The starting design was a 112-residue nanobody (VHH) with no confidently placed pose on its target, a pyridoxamine 5'-phosphate oxidase N-terminal domain-containing protein from Ilumatobacter. All structures and binding effects here were predicted, not measured, and may be mistaken.

Target sequence: MKLPEAYFDLLDAPVNGLLATVMSSGAPQVSPVWFLRDGDEILVSSVGGRLRERHVSANPSVAFTVVDPRNLMRYIEIRGTMTVTADPTASTRDAVCRKHGFEDGTAFDKPGTPRITLRLTPTFVVEH

Starting nanobody: EVQLVESGGGLVQAGGSLRLSCVASGITDGLIEMAWYRQPPGNERDWVATIVKDLTRYADSVKGRFTVSRDNAKNTLYLQMNSLEPEDTATYYCWDQDRLIWGQGTLVTVSS

Modelled complex:
């Protein structure tokens, strides 16, 4: 599914997204994340072996919202399926860090921190 | 209830300095990703500076003159503004990027 070009200004800006996942209990969980738009998909870098990876692996159904900090009534909600892939060079972390103006992504991790890429493929979009 | 309250604004002559504070209440897990924005009279709210952990980033118009910092023990964000110019006149807002919360703002007026 294509993402609306009218929201690329927001999706490409150095702002946080809110990622909702489903816990093993079936309850929702939402947390702020840095993200990167890759065409019509959303990438999130996550530390491997942690709760977010386990939740997404068990239930790939997610929702993702980005709010315009200049106008809190303007936001986009993206629902879809999230997949997990290895990121041994931490390339997604580094690209997301550069989006936010930080050239050295290693400043955010201890040495040897494993990184994975979470990829959201949209199935439904709500524009506000 | 989480609230952000800015203070330290006022009238200052060009070339002067001010230190703005933003105190967060109702927070138990610290301030992680915070920013300052400013809204000049009759204009949109513009990004000024961001701090995440100990890393900082600044708008080009304030780089070298403004410094953002924080004290997590006090849940307080600071903006040190030096070499102020009339173009820095604005209402300054504190923004919590994780919680999506704005403060109410503090007015800074820089006279020539």
């Amino acid at each position: 599914m294509k993402l609306p070009e009218a929201y690329f200004d927001l999706l490409d800006a150095p702002v946080n997204g809110l990622l909702a996942t489903v816990m093993s209990s079936g309850a929702p969980q939402v947390s702020p994340v840095w993200f990167l738009r890759d065409g019509d998909e959303i990438l999130v870098s996550s530390v491997g072996g942690r709760l977010r990876e386990r939740h997404v692996s068990a239930n790939p159904s997610v929702a993702f919202t980005v709010v315009d900090p200049r106008n809190l009534m303007r936001y986009i909600e993206i629902r879809g399926t999230m997949t997990v892939t290895a990121d041994p060079t931490a390339s997604t972390r580094d690209a997301v860090c550069r989006k936010h103006g930080f050239e050295d992504g290693t400043a955010f991790d201890k040495p040897g921190t494993p990184r994975i890429t979470l990829r959201l493929t949209p199935t439904f979009v709500v524009e506000h | 209830e989480v609230q952000l309250v800015e203070s330290g604004g006022g009238l200052v002559q060009a070339g002067g300095s001010l230190r703005l504070s933003c105190v967060a209440s109702g927070i138990t897990d610290g301030l992680i990703e915070m920013a300052w924005y400013r809204q000049p009279p009759g204009n949109e709210r513009d990004w000024v500076a961001t701090i995440v952990k100990d890393l900082t980033r600044y708008a080009d118009s304030v780089k070298g003159r403004f410094t953002v910092s924080r004290d997590n023990a006090k849940n307080t964000l600071y903006l040190q503004m030096n070499s102020l110019e009339p173009e820095d006149t604005a209402t300054y807002y504190c923004w919590d990027q994780d919680r999506l919360i704005w403060g109410q703002g503090t007015l800074v007026t820089v006279s020539s």

Nanobody residues are numbered sequentially. Each round applied swaps to the template, the best design up to that point.

## Round 1

E33Y in CDR1 and K53I in CDR2 replaced two charged residues, neither with assignable contacts. The pair came out behind in the prediction. The nanobody still had no reliable pose, so contacts could not explain the loss.

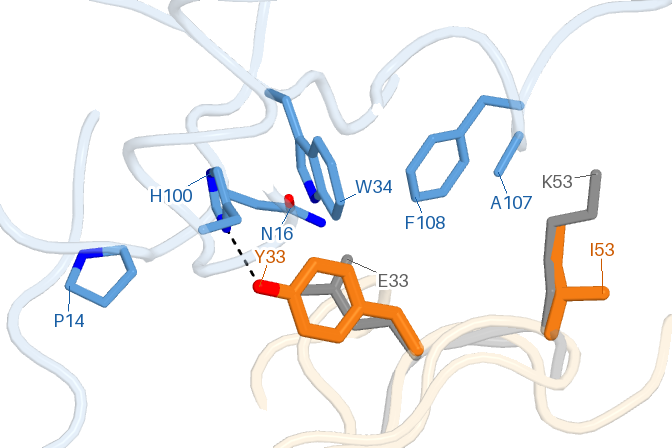
E33Y and K53I near target N16, W34 and F108, with old side chains gray, new ones orange and target residues blue. In every panel, a dashed line is a polar contact in that particular model; the text counts only contacts that most of the models share.

## Round 2

E33Q was combined with R57G in CDR2, again on the unplaced starting design. A large predicted gain made this the template. A pose emerged, with Q33 hydrogen-bonded to target N16 and G57 grazing the target's H100, G101 and F102. Removing the long arginine may have let CDR2 approach, though either swap could have contributed.

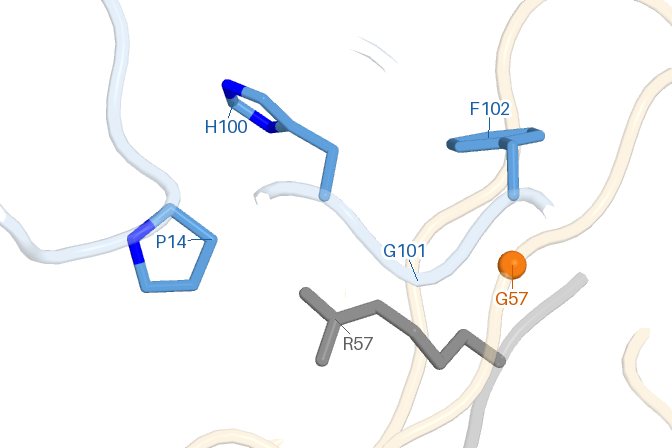
R57G beside target H100, G101 and F102.

## Round 3

G57W filled out that glycine, while W95S shrank a CDR3 tryptophan resting on target P69. The variant fell far behind in the prediction and lost its pose. Crowding at 57 and loss of the ring against proline were both plausible causes.

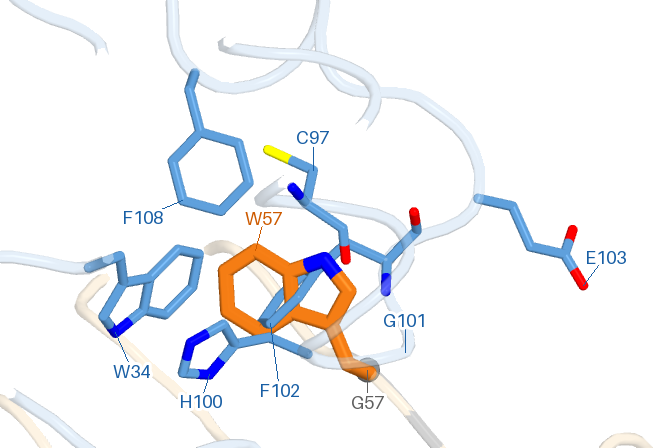
G57W laid onto the template's pose, near target H100, G101 and F102.

## Round 4

Q97W changed a CDR3 glutamine that lay against target N16. It gave a predicted gain and was carried forward. W97 retained that contact and added the target's V15 and P69, probably because its broad ring could cover nonpolar surface that glutamine missed.

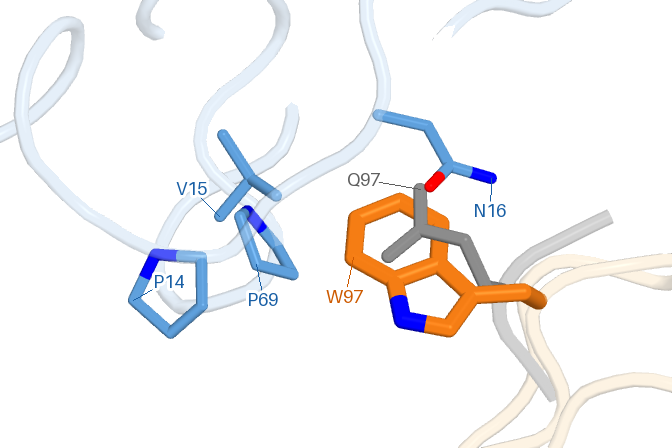
Q97W with target V15, N16 and P69.

## Round 5

T50I, L55I and T56N all altered CDR2. T50 had leaned on target F102, L55 on F102, A107 and F108, and T56 had brushed G101 and F102. The predicted loss was large, and no dependable pose remained. Isoleucine may have fitted poorly around F102 at either position, but the swaps could not be separated.

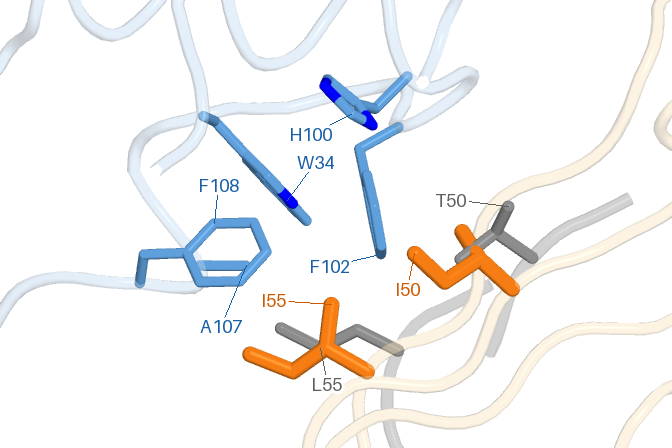
L55I and T50I near target W34, F102 and F108.

## Round 6

T50M and G57Y enlarged two small residues, both next to target F102. Together they came out far behind in the prediction. The nanobody could no longer be placed, perhaps because the added bulk held CDR2 away from the target.

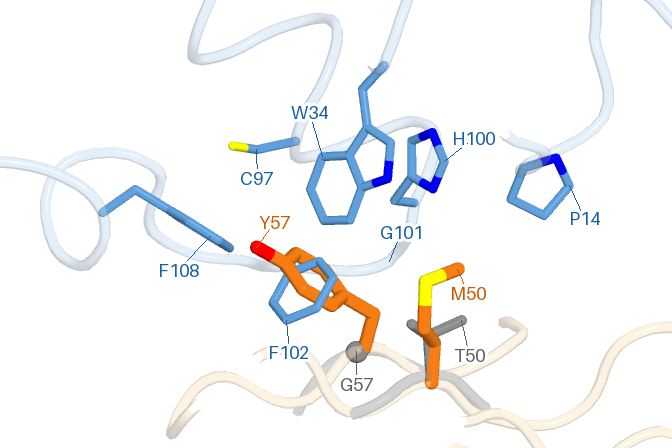
G57Y and T50M overlaid on the template's pose, by target H100, G101 and F102.

## Round 7

T50D and T56G replaced the threonines near target F102, and Y58T replaced a CDR2 tyrosine whose backbone hydrogen-bonded to that of target G101. A large predicted loss followed, with no clear pose. Burying aspartate against a phenyl ring could have been costly, as could loosening the strand that made the backbone bond.

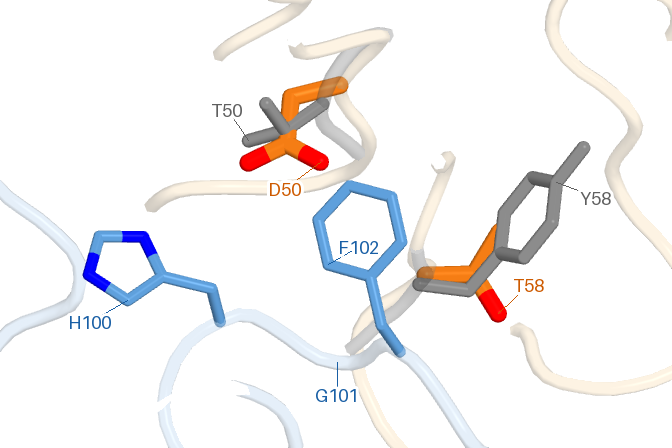
T50D and Y58T on the template's pose, near target H100, G101 and F102.

## Round 8

Y58F removed the hydroxyl from that tyrosine, and L100M changed a CDR3 leucine with no consistent target contact. The pair came out ahead in the prediction and joined the template. F58 kept the backbone bond, and M100 reached target V67. Nanobody W47 now met target G101, while T50 gained contact with target W34 and a hydrogen bond to the backbone of H100. The whole interface seemed to sit more snugly, though neither swap could be credited alone.

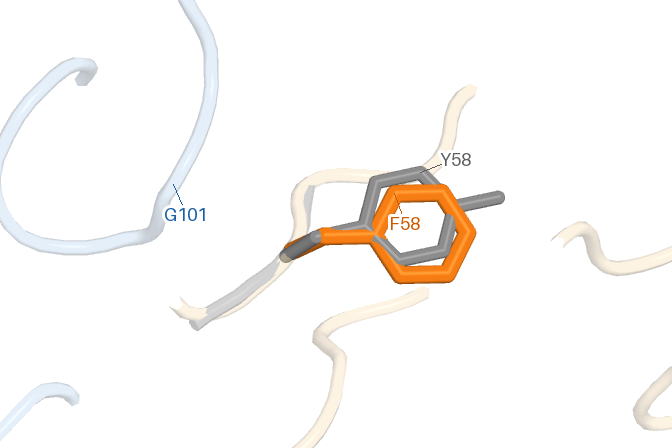
Y58F beside target G101.

## Round 9

T50N, L55Y and T56D replaced the newly hydrogen-bonded threonine, the leucine on target F102, A107 and F108, and the threonine skimming F102. The result was a large predicted loss. The pose shifted: N50 bonded to the backbone of target D9, Y55 lay against L36, A95, R98 and K99, and D56 had no lasting partner. The contacts with target G101 vanished, as did a salt bridge from nanobody K63 to target E103. The new contacts apparently could not replace the old ones.

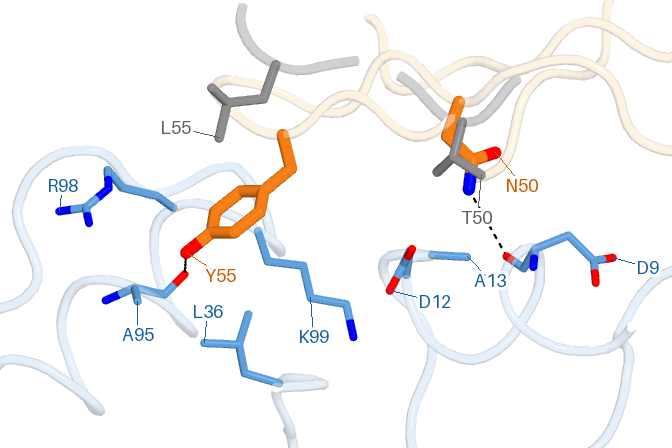
L55Y and T50N near target D9, A95 and K99, with the old binder laid onto the new pose.

## Round 10

Q33Y, L55P and G57K changed the hydrogen-bond partner of target N16, the leucine by F108 and the glycine by G101. This variant finished far behind in the prediction, without a settled pose. Proline may have distorted CDR2, and lysine put a long side chain back at 57.

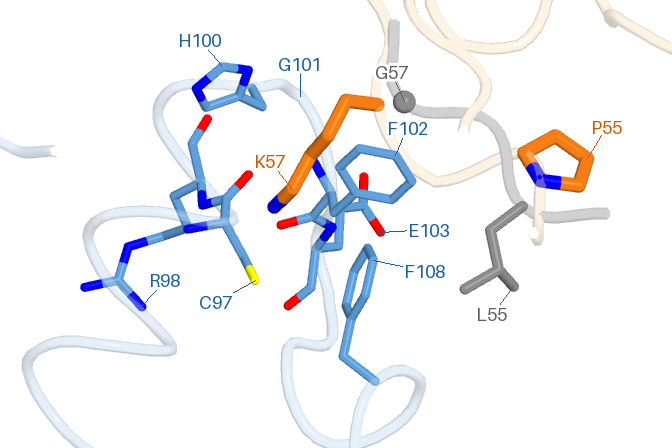
L55P and G57K overlaid on the template's pose, near target G101, F102 and F108.

## Round 11

L55M changed the residue on target F102, A107 and F108, and F58V the one backbone-bonded to G101. They brought a predicted loss. Both positions kept their contacts, and K63 added packing against target E103, but the contacts W47 and T50 had gained in round 8 disappeared. A ring at 58 may have helped seat those neighbors.

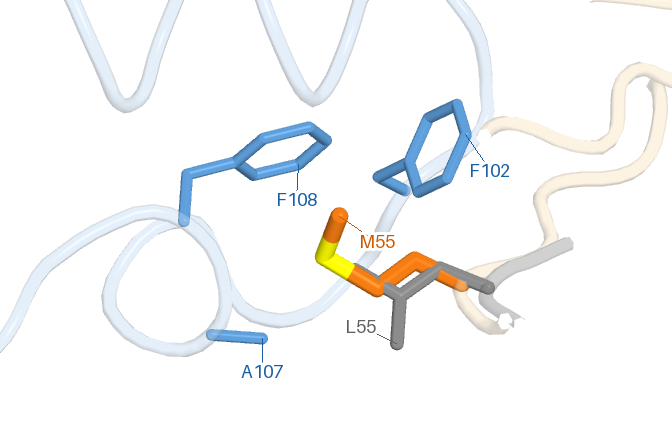
L55M against target F102, A107 and F108.

## Round 12

I32K changed a CDR1 residue with no regular target contact, alongside L55M at the F102 patch and F58W at the G101 backbone bond. The trio came out ahead in the prediction and became the template. K32 remained unengaged, and M55 and W58 kept the same partners, leaving the gain unexplained by contacts.

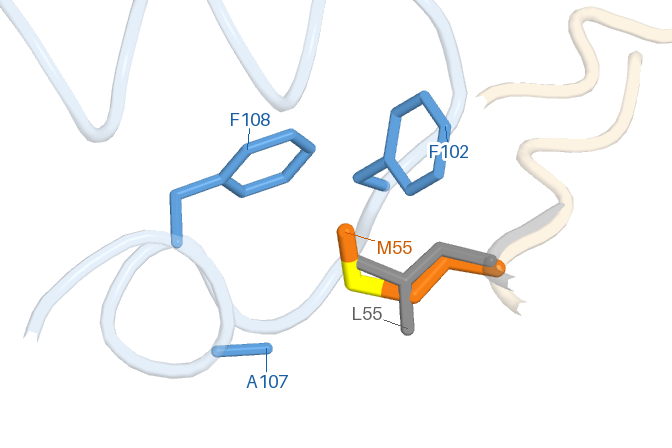
L55M with target F102, A107 and F108.

## Round 13

Q33W replaced the glutamine that hydrogen-bonded to target N16 and rested on W34. The swap was a predicted loss. W33 lay against target N16 and P32 but gave up both the hydrogen bond and the W34 contact, suggesting that a slim amide suited this spot better than a large ring.

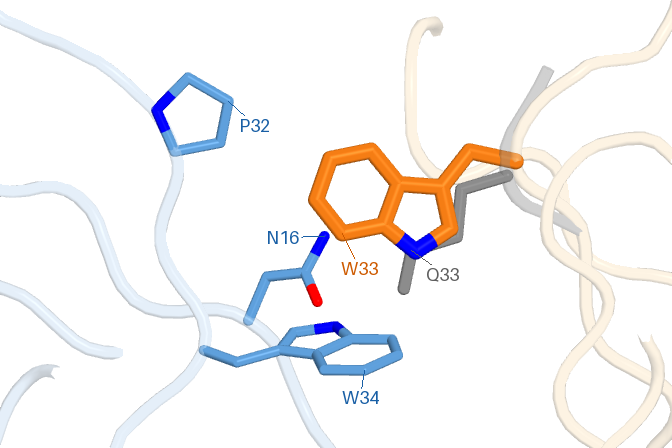
Q33W among target N16, P32 and W34.

## Round 14

G57F added a ring beside target H100 to F102, and W97L removed the one covering V15, N16 and P69. The prediction put the pair far behind, with no trustworthy pose. Crowding at 57, reduced coverage at 97, or both could have been responsible.

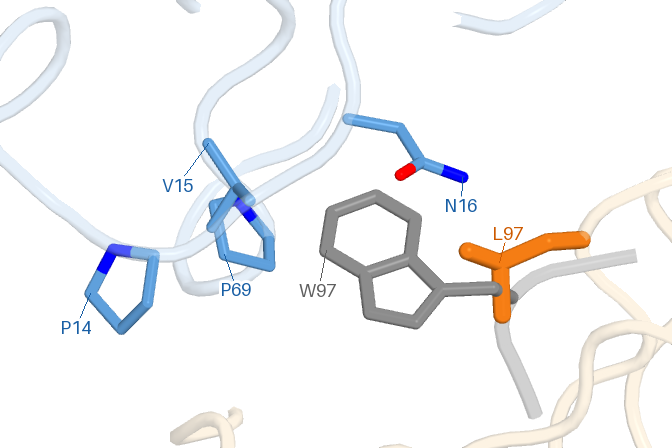
W97L near target V15, N16 and P69.

## Round 15

G57R restored the original arginine where glycine grazed target H100, G101 and F102. On its own, it caused a large predicted loss and left the nanobody unplaced. Lack of room was the likeliest reason, consistent with the poses lost in variants carrying W, Y, K or F here.

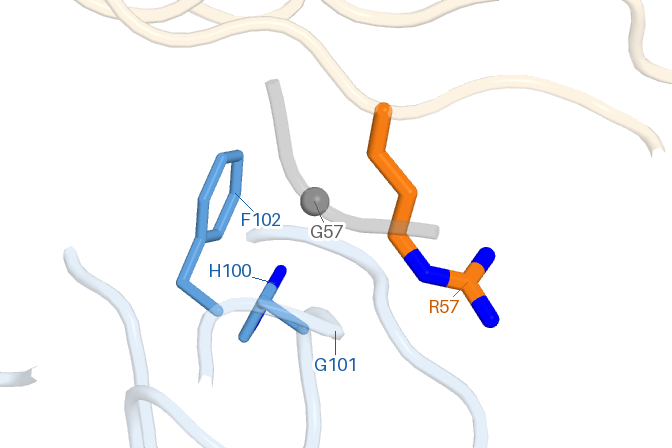
G57R beside target H100, G101 and F102.

## Round 16

M55L reverted the methionine lying on target F102, A107 and F108. It came out level in the prediction, and the template kept methionine. Leucine touched the same residues, so either seemed to suit this hydrophobic patch. That pointed to F58V for the loss in round 11, and to F58W or I32K for the gain in round 12.

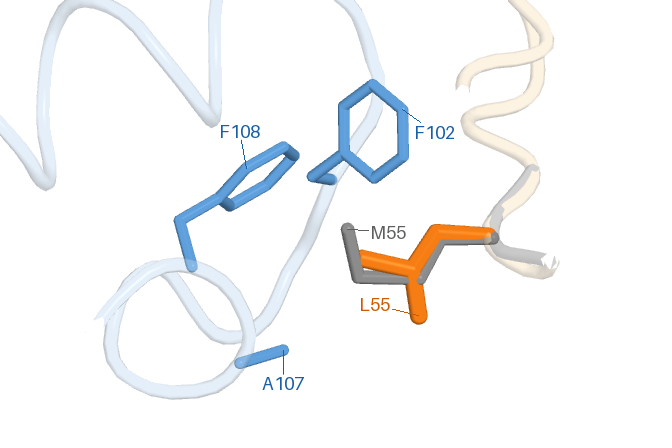
M55L against target F102, A107 and F108.

## What the predictions favor

The best design came from round 12, far ahead of the start in the prediction and with a confidently modelled interface. It carried I32K, E33Q, L55M, R57G, Y58W, Q97W and L100M.

Final nanobody: EVQLVESGGGLVQAGGSLRLSCVASGITDGLKQMAWYRQPPGNERDWVATIVKDMTGWADSVKGRFTVSRDNAKNTLYLQMNSLEPEDTATYYCWDWDRMIWGQGTLVTVSS

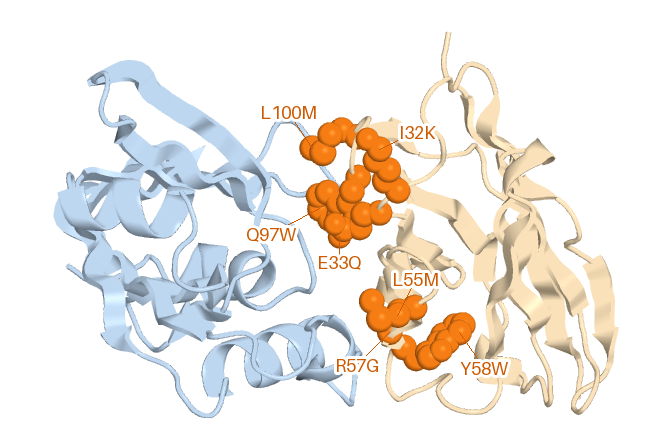
The final complex, with the target pale blue, the nanobody pale orange and side chains changed from the start as orange spheres.

The predictions favor CDR2 lying close along the target's H100 to F102 loop. That means glycine at nanobody position 57, leucine or methionine at 55, and probably an aromatic at 58, whose backbone bonds to target G101. T50 supplies a small side chain that packs and hydrogen-bonds, although it was only ever replaced alongside other swaps.

Elsewhere they favor glutamine at 33 for target N16 and tryptophan at 97 across V15, N16 and P69. Nanobody W95 and W102 also cover P69, and M100 meets V67. The framework, never varied, adds W47 packing and salt bridges from E44 to target R70 and from K63 to target E103.

The clearest things to avoid are a long or bulky side chain at 57 and trading the hydrogen bond at 33 for a large ring. Replacing T50 or shrinking the rings at 58, 95 and 97 also looks unfavorable, on less direct evidence.